User: The target is bacterial acyl carrier protein: MTNSQDIAQRVRQVLAQQARLSHDALTLDDTADLYQAGMTSHASVNVMLALEAEFDVEFPDHMLTRAVFASISAITAAVARLTDA

The starting nanobody is: QVQLVESGGGLVQAGGSLRLSCAASGFTGRIALMAWFRRAPGKEREFVAAIEWSDGKLFYTDSVKGRFTISRDHAKNTVSLQMNSLRPEDTAVYYCATILEDTMRLYWGQGTRVTVSA

The predicted pose of the binder on its target:
């Protein structure tokens, strides 16, 4: 099973709707830096809330960082950890 | 350590007004965003309003537009929320939040309670 692929696809949909990127979130490389691609601090709040709703999780304070929210792959890994717990 | 201190909450009748305040301290670097969230009893946290710190751009959730005004004192790292025409559904604990520019880490205050009676 490619649970990570399912998570990553759902993450891309959230980003396409919320992140206000200068690039198409559906085609952006999984490792591309989202802040460099145009995600502002306000957009990152909207992304966080939309991810929590999409995956029915609440991000702990220590995950609310650039390291976690800077790429599709990092977000996917964080969500995978929260949904496996 | 980053600290956010909220004040200004209280009990008010519907149609009334309150002004919340929040001061951020205990950090180096620059603020990217200050924001207000709220959590009503039994509900998930909800975005209310935000201000981008450098350019002053404002954001509001639809249910508060025209009633709430966010403002900043840039020099004092303080954000305020003027809440007018309050309704019982605005009853919640209101949390101040900040995002710091270099880490993009989000920090929360402890919250201030607002109760709007019918």

Where do they meet?

Expert: At a largely helical site. Numbering each chain sequentially, binder Leu33, Phe47 and Phe59 surround target His42, while binder Phe37 rests on target Val45 and Leu49. The binder's CDR3 loop reaches target Tyr35, Ser41, Leu64 and Thr65, and its framework arginines pair with target Glu52 and Glu58. All structures and effects here come from comparing computed predictions, not from measurements.

User: The first round puts phenylalanine in place of Ala50 and tyrosine in place of Phe59, in the binder's CDR2. What happens?

Expert: Predicted binding is weaker. Ala50 only grazes target His42, while Phe59 lies against it. The variant cannot be placed reliably; the added bulk may crowd that histidine.

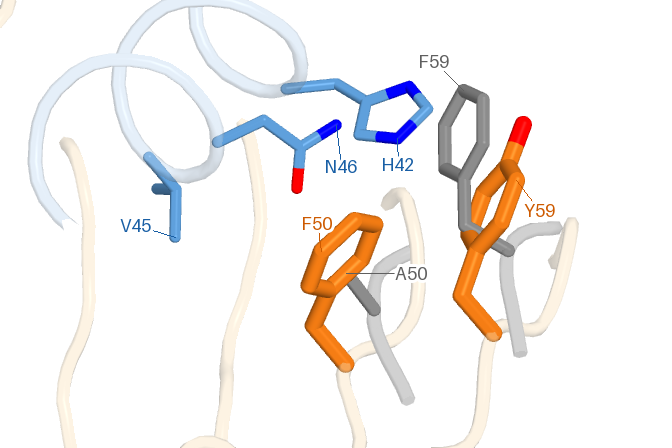
Phe50 and Tyr59 near target His42, Val45 and Asn46, with old side chains gray, new ones orange and target residues blue. Throughout, dashed lines are the polar contacts of just the one model drawn; only those that persist from model to model count as bonds in the text.

User: What about glutamine in place of Ala32 and glutamate in place of Leu33, in CDR1?

Expert: The modelled interface deteriorates. Originally Ala32 brushes target Ser41, and Leu33 covers target Ser41 and His42. The new contacts are uncertain, though burying a charge there could be costly.

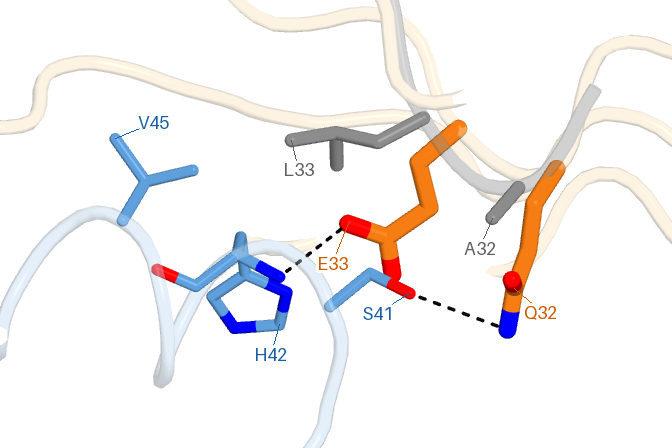
Gln32 and Glu33 near target Ser41, His42 and Val45.

User: And serine in place of Arg30?

Expert: Predicted binding is about the same. Neither side chain at this CDR1 position steadily contacts the target, and the starting design remains the current lead.

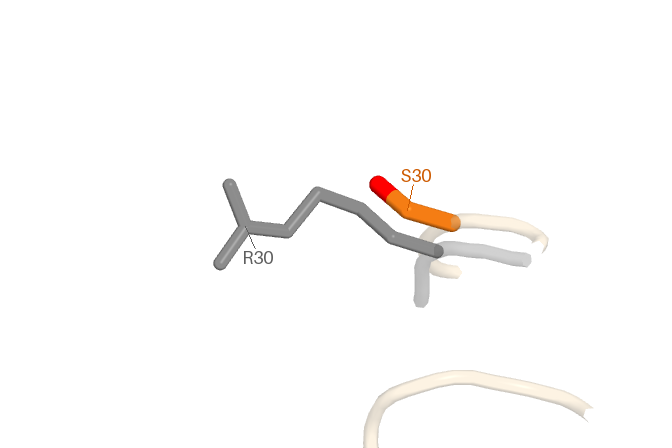
Serine in place of Arg30, with no target residue close enough to draw.

User: In CDR3, how do leucine in place of Ile99 and tyrosine in place of Arg105 fare?

Expert: They are expected to reduce affinity. Ile99 sits against target Ser41, and Arg105 against target Thr65. With no dependable pose for the variant, it is unclear which mutation matters.

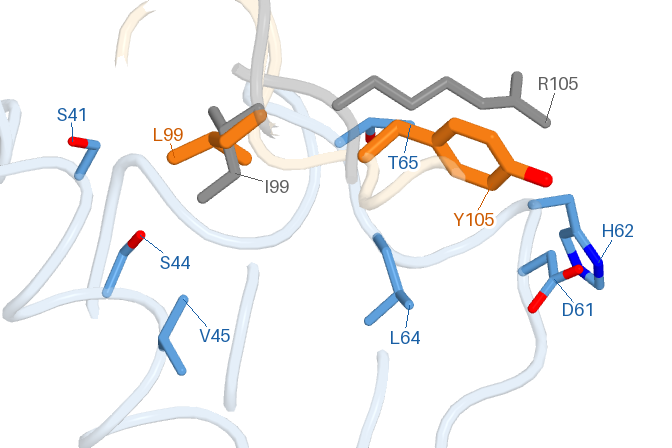
Leu99 and Tyr105, overlaid on the earlier pose, near target Ser41, Asp61 and Thr65.

User: What does glutamine in place of Met104, also in CDR3, do?

Expert: Predicted binding is stronger, making this the current lead. Methionine lies against target Tyr35 and Ser41. Glutamine keeps the Tyr35 contact, reaches target Arg66 and hydrogen-bonds to Ser41. Similar in length but tipped with an amide, it probably suits the serine hydroxyl better.

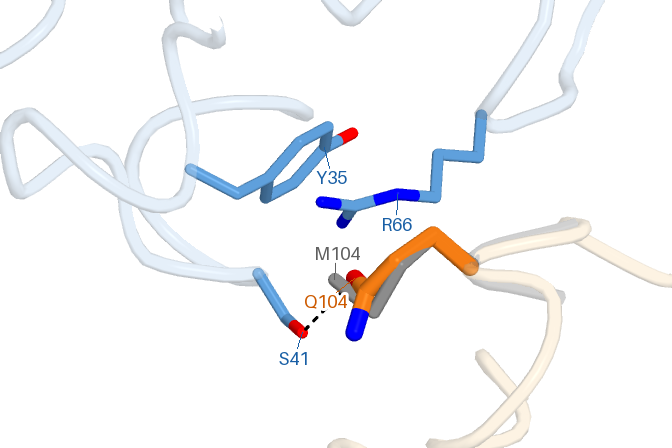
Gln104 with target Tyr35, Ser41 and Arg66.

User: Next, valine in place of Ala32 and asparagine in place of CDR3's Thr103?

Expert: The modelled interaction gets weaker. Position 32 still skims target Ser41, and position 103 keeps its backbone hydrogen bond with target Arg66. However, binder Gln104 loses contact with target Tyr35, suggesting a shift in the loop.

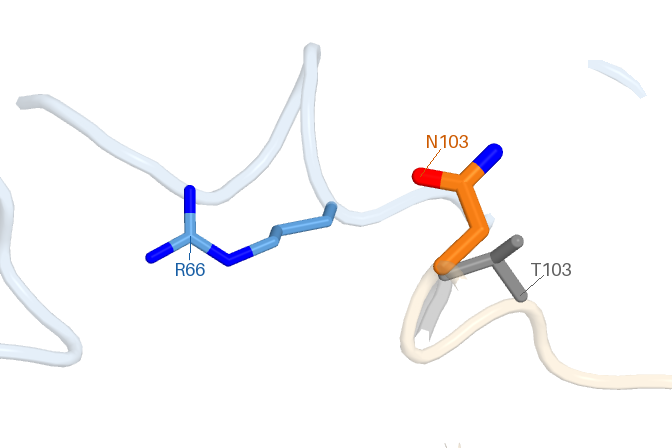
Asn103 beside target Arg66.

User: How about asparagine in place of Ile99 and tyrosine in place of Leu106, both in CDR3?

Expert: Predicted binding is far weaker. In the current lead, Ile99 meets target Ser41, while Leu106 rests on target Leu64, their backbones hydrogen-bonded. No reliable arrangement emerges for the variant, so neither mutation can be singled out.

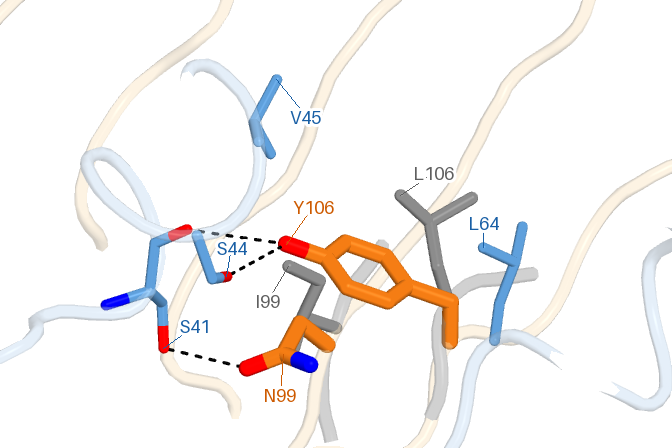
Asn99 and Tyr106 near target Ser41, Val45 and Leu64.

User: And threonine in place of Ala50 with isoleucine in place of Leu106?

Expert: The modelled interface deteriorates sharply. The old contacts, with target His42 and Leu64 respectively, give way to an uncertain pose. Both new side chains branch close to the backbone, which may fit poorly at either site.

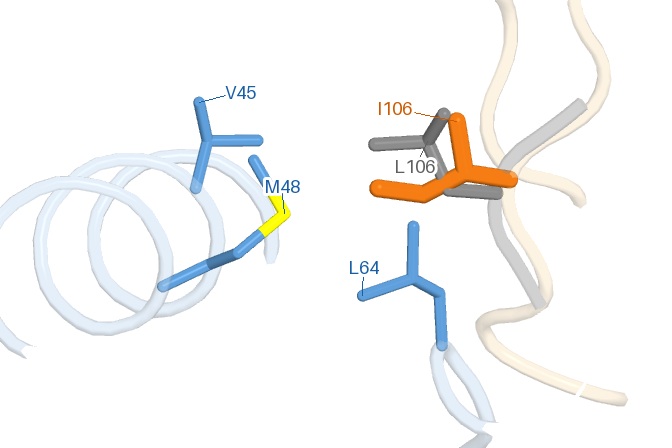
Ile106 near target Val45, Met48 and Leu64.

User: What about glutamate in place of Arg30?

Expert: Expected affinity is essentially unchanged, and the current lead stays. Neither residue holds a target contact, which probably explains why even reversing the charge is tolerated.

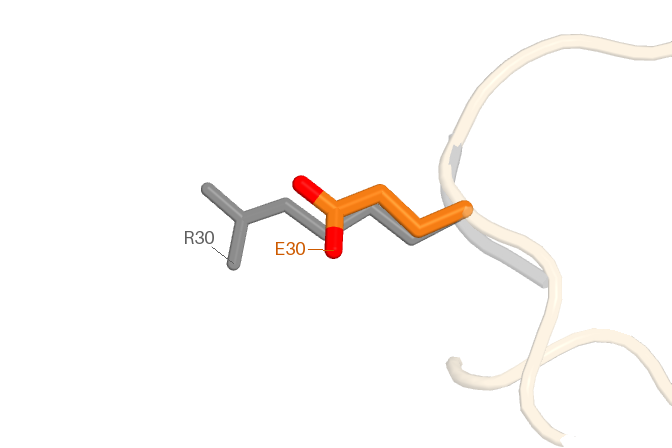
Glutamate in place of Arg30, with no target residue in drawing range.

User: And serine in place of Asp55, in CDR2?

Expert: The modelled interaction holds level, so the mutation is not kept. This position has no lasting target contact before or after.

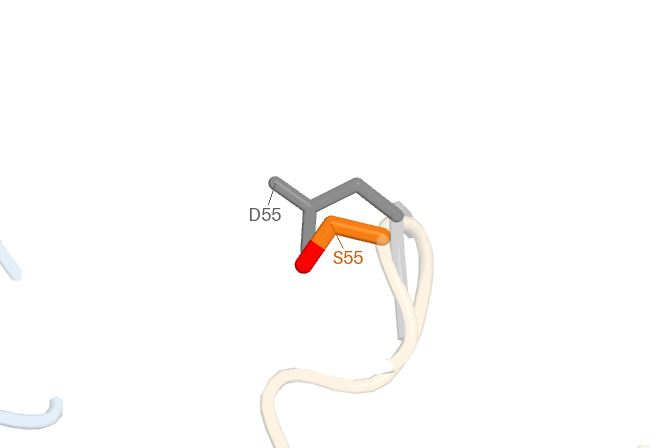
Serine in place of Asp55, with no target residue near enough to show.

User: What follows from valine in place of binder Phe59 and aspartate in place of Leu106?

Expert: The pair is expected to reduce affinity greatly. The original residues lean on target His42 and Leu64 respectively, and the variant has no trustworthy placement. Valine offers less surface than phenylalanine, and aspartate brings charge to a nonpolar patch; either could hurt.

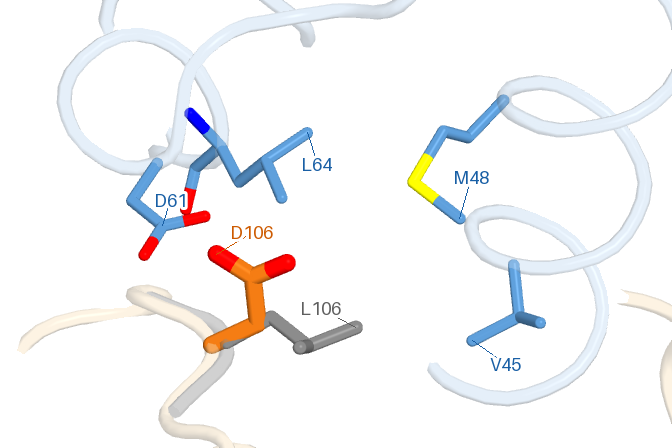
Asp106, overlaid on the earlier pose, near target Val45, Met48, Asp61 and Leu64.

User: Suppose methionine goes back in place of Gln104, with glycine in place of Leu106?

Expert: Predicted binding is much weaker. The new contacts are unresolved, but methionine cannot reproduce glutamine's hydrogen bond to target Ser41, and glycine has no side chain to lay on target Leu64. Both losses plausibly contribute.

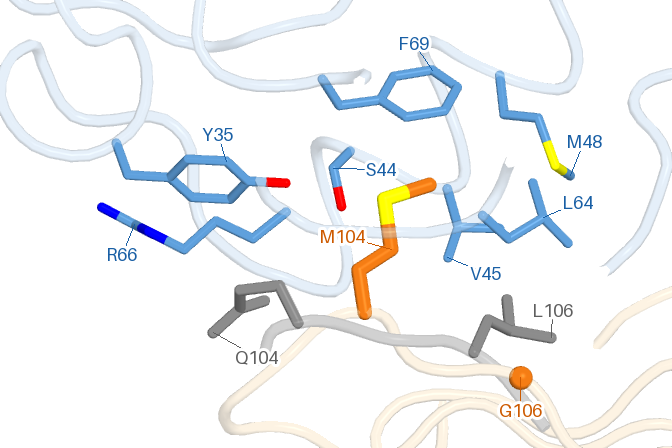
Met104 and Gly106 near target Tyr35, Met48, Leu64 and Arg66.

User: What about glutamate in place of CDR3's Asp102 and tyrosine in place of Leu106?

Expert: The modelled interface improves greatly, and both mutations join the current lead. Tyr106 preserves leucine's packing and backbone hydrogen bond with target Leu64 while extending to target Val45 and Met48. Binder Arg45 now meets that methionine too. Glu102 just brushes target Arg66, whereas aspartate has no steady contact.

The larger ring probably fills the hydrophobic patch better, though neither mutation is tested alone. The earlier setback with Tyr106 may therefore reflect its partner, Asn99.

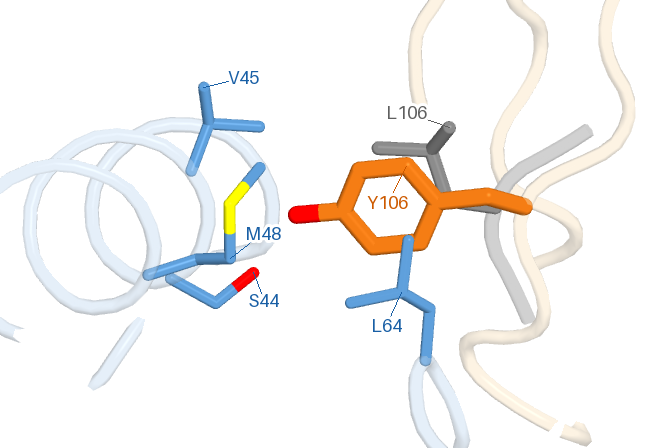
Tyr106 with target Ser44, Val45, Met48 and Leu64.

User: Then methionine in place of binder Phe59 and glutamate in place of Tyr106?

Expert: The modelled interaction gets far weaker. One mutation removes the ring against target His42, the other the ring against target Val45, Met48 and Leu64, and no convincing pose remains. As with aspartate, a charge at 106 may be unwelcome, although position 59 could share the blame.

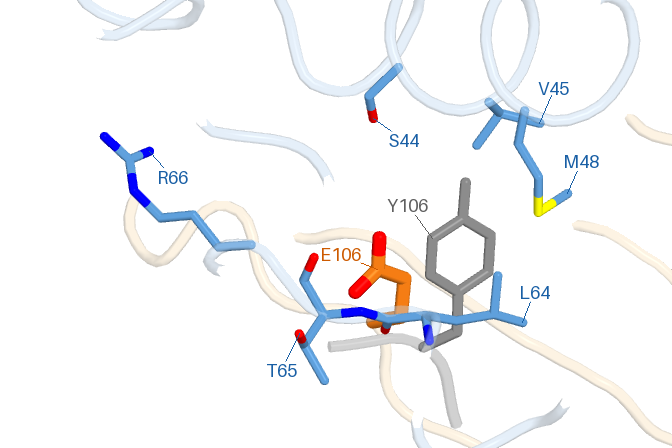
Glu106 near target Val45, Met48, Leu64 and Arg66.

User: How do arginine in place of Met34, in CDR1, and glutamate in place of Leu100, in CDR3, fare?

Expert: They are expected to enhance affinity, and both are carried forward. Neither position steadily touches the target before or after, so the contacts do not explain the gain.

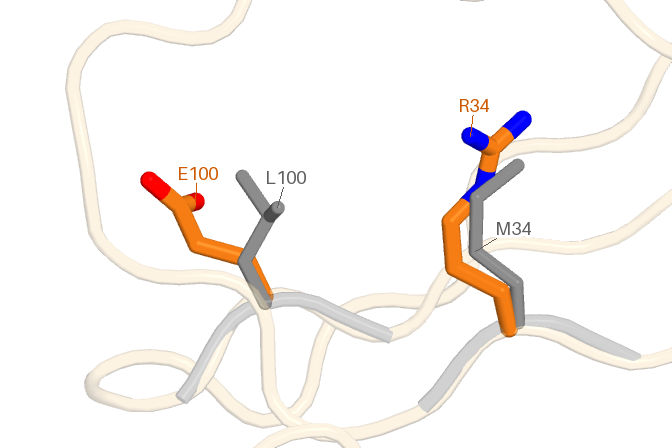
Arg34 and Glu100, with no target residue close enough to draw.

User: What about leucine in place of Gln104?

Expert: Predicted binding is far weaker. Leucine still meets target Tyr35 and Arg66 but loses the hydrogen bond to target Ser41. Another, from binder Glu52 to the backbone of target His42, also disappears. Together with the methionine comparison, this suggests that position 104 benefits from a polar tip.

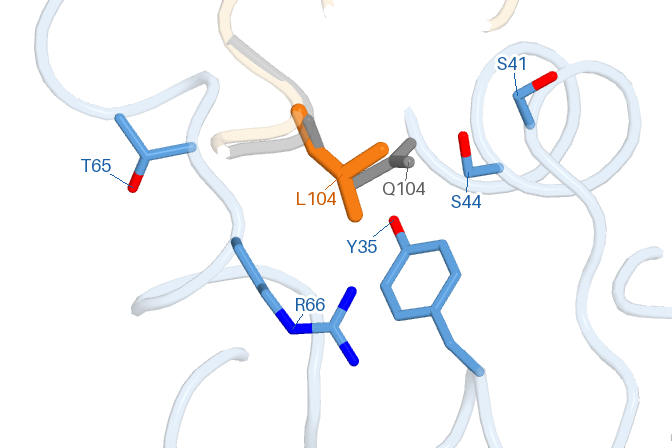
Leu104 near target Tyr35, Ser41 and Arg66.

User: And glycine in place of Ala50 with asparagine in place of binder Phe59?

Expert: Predicted binding barely changes, so the current lead stands. Glycine gives up a faint contact with target His42, while asparagine still rests against it. Binder Leu33 leaves that histidine, binder Glu52 trades its hydrogen bond there for packing, and binder Phe47 gains target Val45. These changes may cancel out.

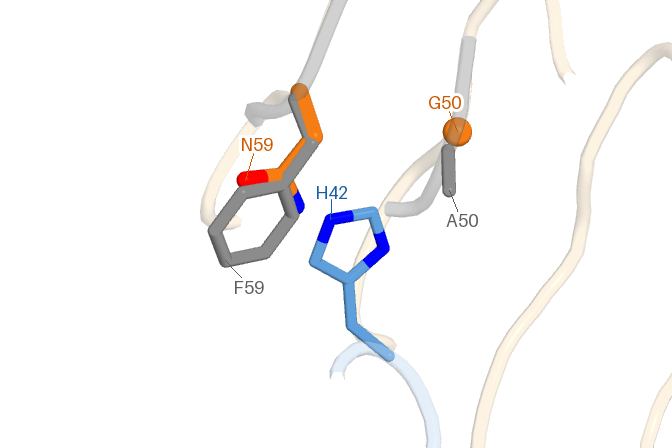
Gly50 and Asn59 beside target His42.

User: What does phenylalanine in place of Thr103 do?

Expert: The modelled interface deteriorates severely. The backbone hydrogen bond with target Arg66 persists, and the ring adds contacts with target Tyr35 and Ser44. The contacts leave this loss unexplained: touching more of the target need not help.

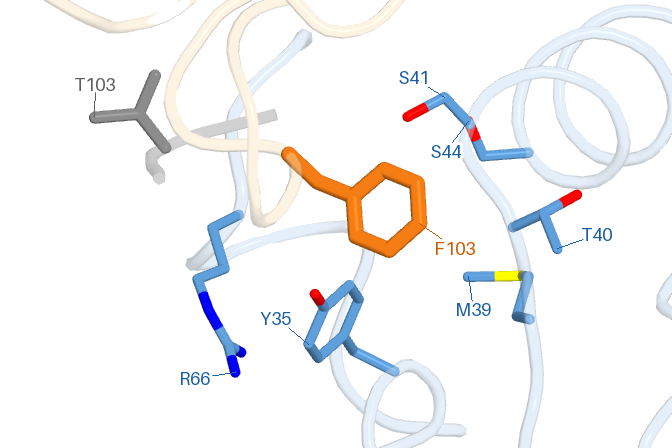
Phe103 near target Tyr35, Ser44 and Arg66, with the old binder overlaid on the new pose.

User: Which design comes out best overall?

Expert: The one carrying Arg34, Glu100, Glu102, Gln104 and Tyr106. Its interface is confidently modelled, and its predicted binding is far stronger than the starting design's.

Its sequence is: QVQLVESGGGLVQAGGSLRLSCAASGFTGRIALRAWFRRAPGKEREFVAAIEWSDGKLFYTDSVKGRFTISRDHAKNTVSLQMNSLRPEDTAVYYCATIEEETQRYYWGQGTRVTVSA

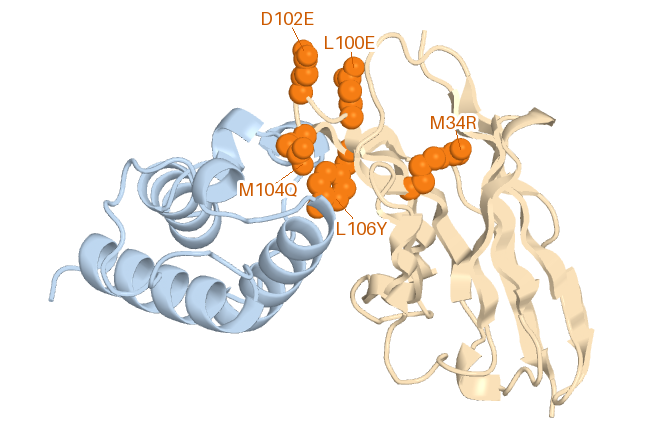
The final complex, with the target pale blue, the binder pale orange and side chains that differ from the start as orange spheres.

User: So what does this target want from a binder?

Expert: The predictions favor a CDR3 that combines polar and hydrophobic contacts: glutamine at 104 to hydrogen-bond with target Ser41, and tyrosine at 106, introduced alongside Glu102, to cover target Val45, Met48 and Leu64. The binder's backbone at 103 and 106 pairs with that of target Arg66 and Leu64.

The favored design also keeps binder Leu33, Phe47, Glu52 and Phe59 around target His42, though asparagine at 59 is tolerated alongside Gly50. Its framework contacts, untested by mutation, put Phe37 on target Val45 and Leu49, Trp108 on target Asp61, and Arg39 and Arg45 in salt bridges with target Glu58 and Glu52. Binder Arg34 and Glu100 help as a pair for unclear reasons, while the changes at 30 and 55 matter little.

The predictions argue against leucine or methionine at 104 and phenylalanine at 103. Less certainly, because the evidence comes from paired mutations, they disfavor acidic residues, glycine or isoleucine at 106, glutamate at 33, and replacing Ile99.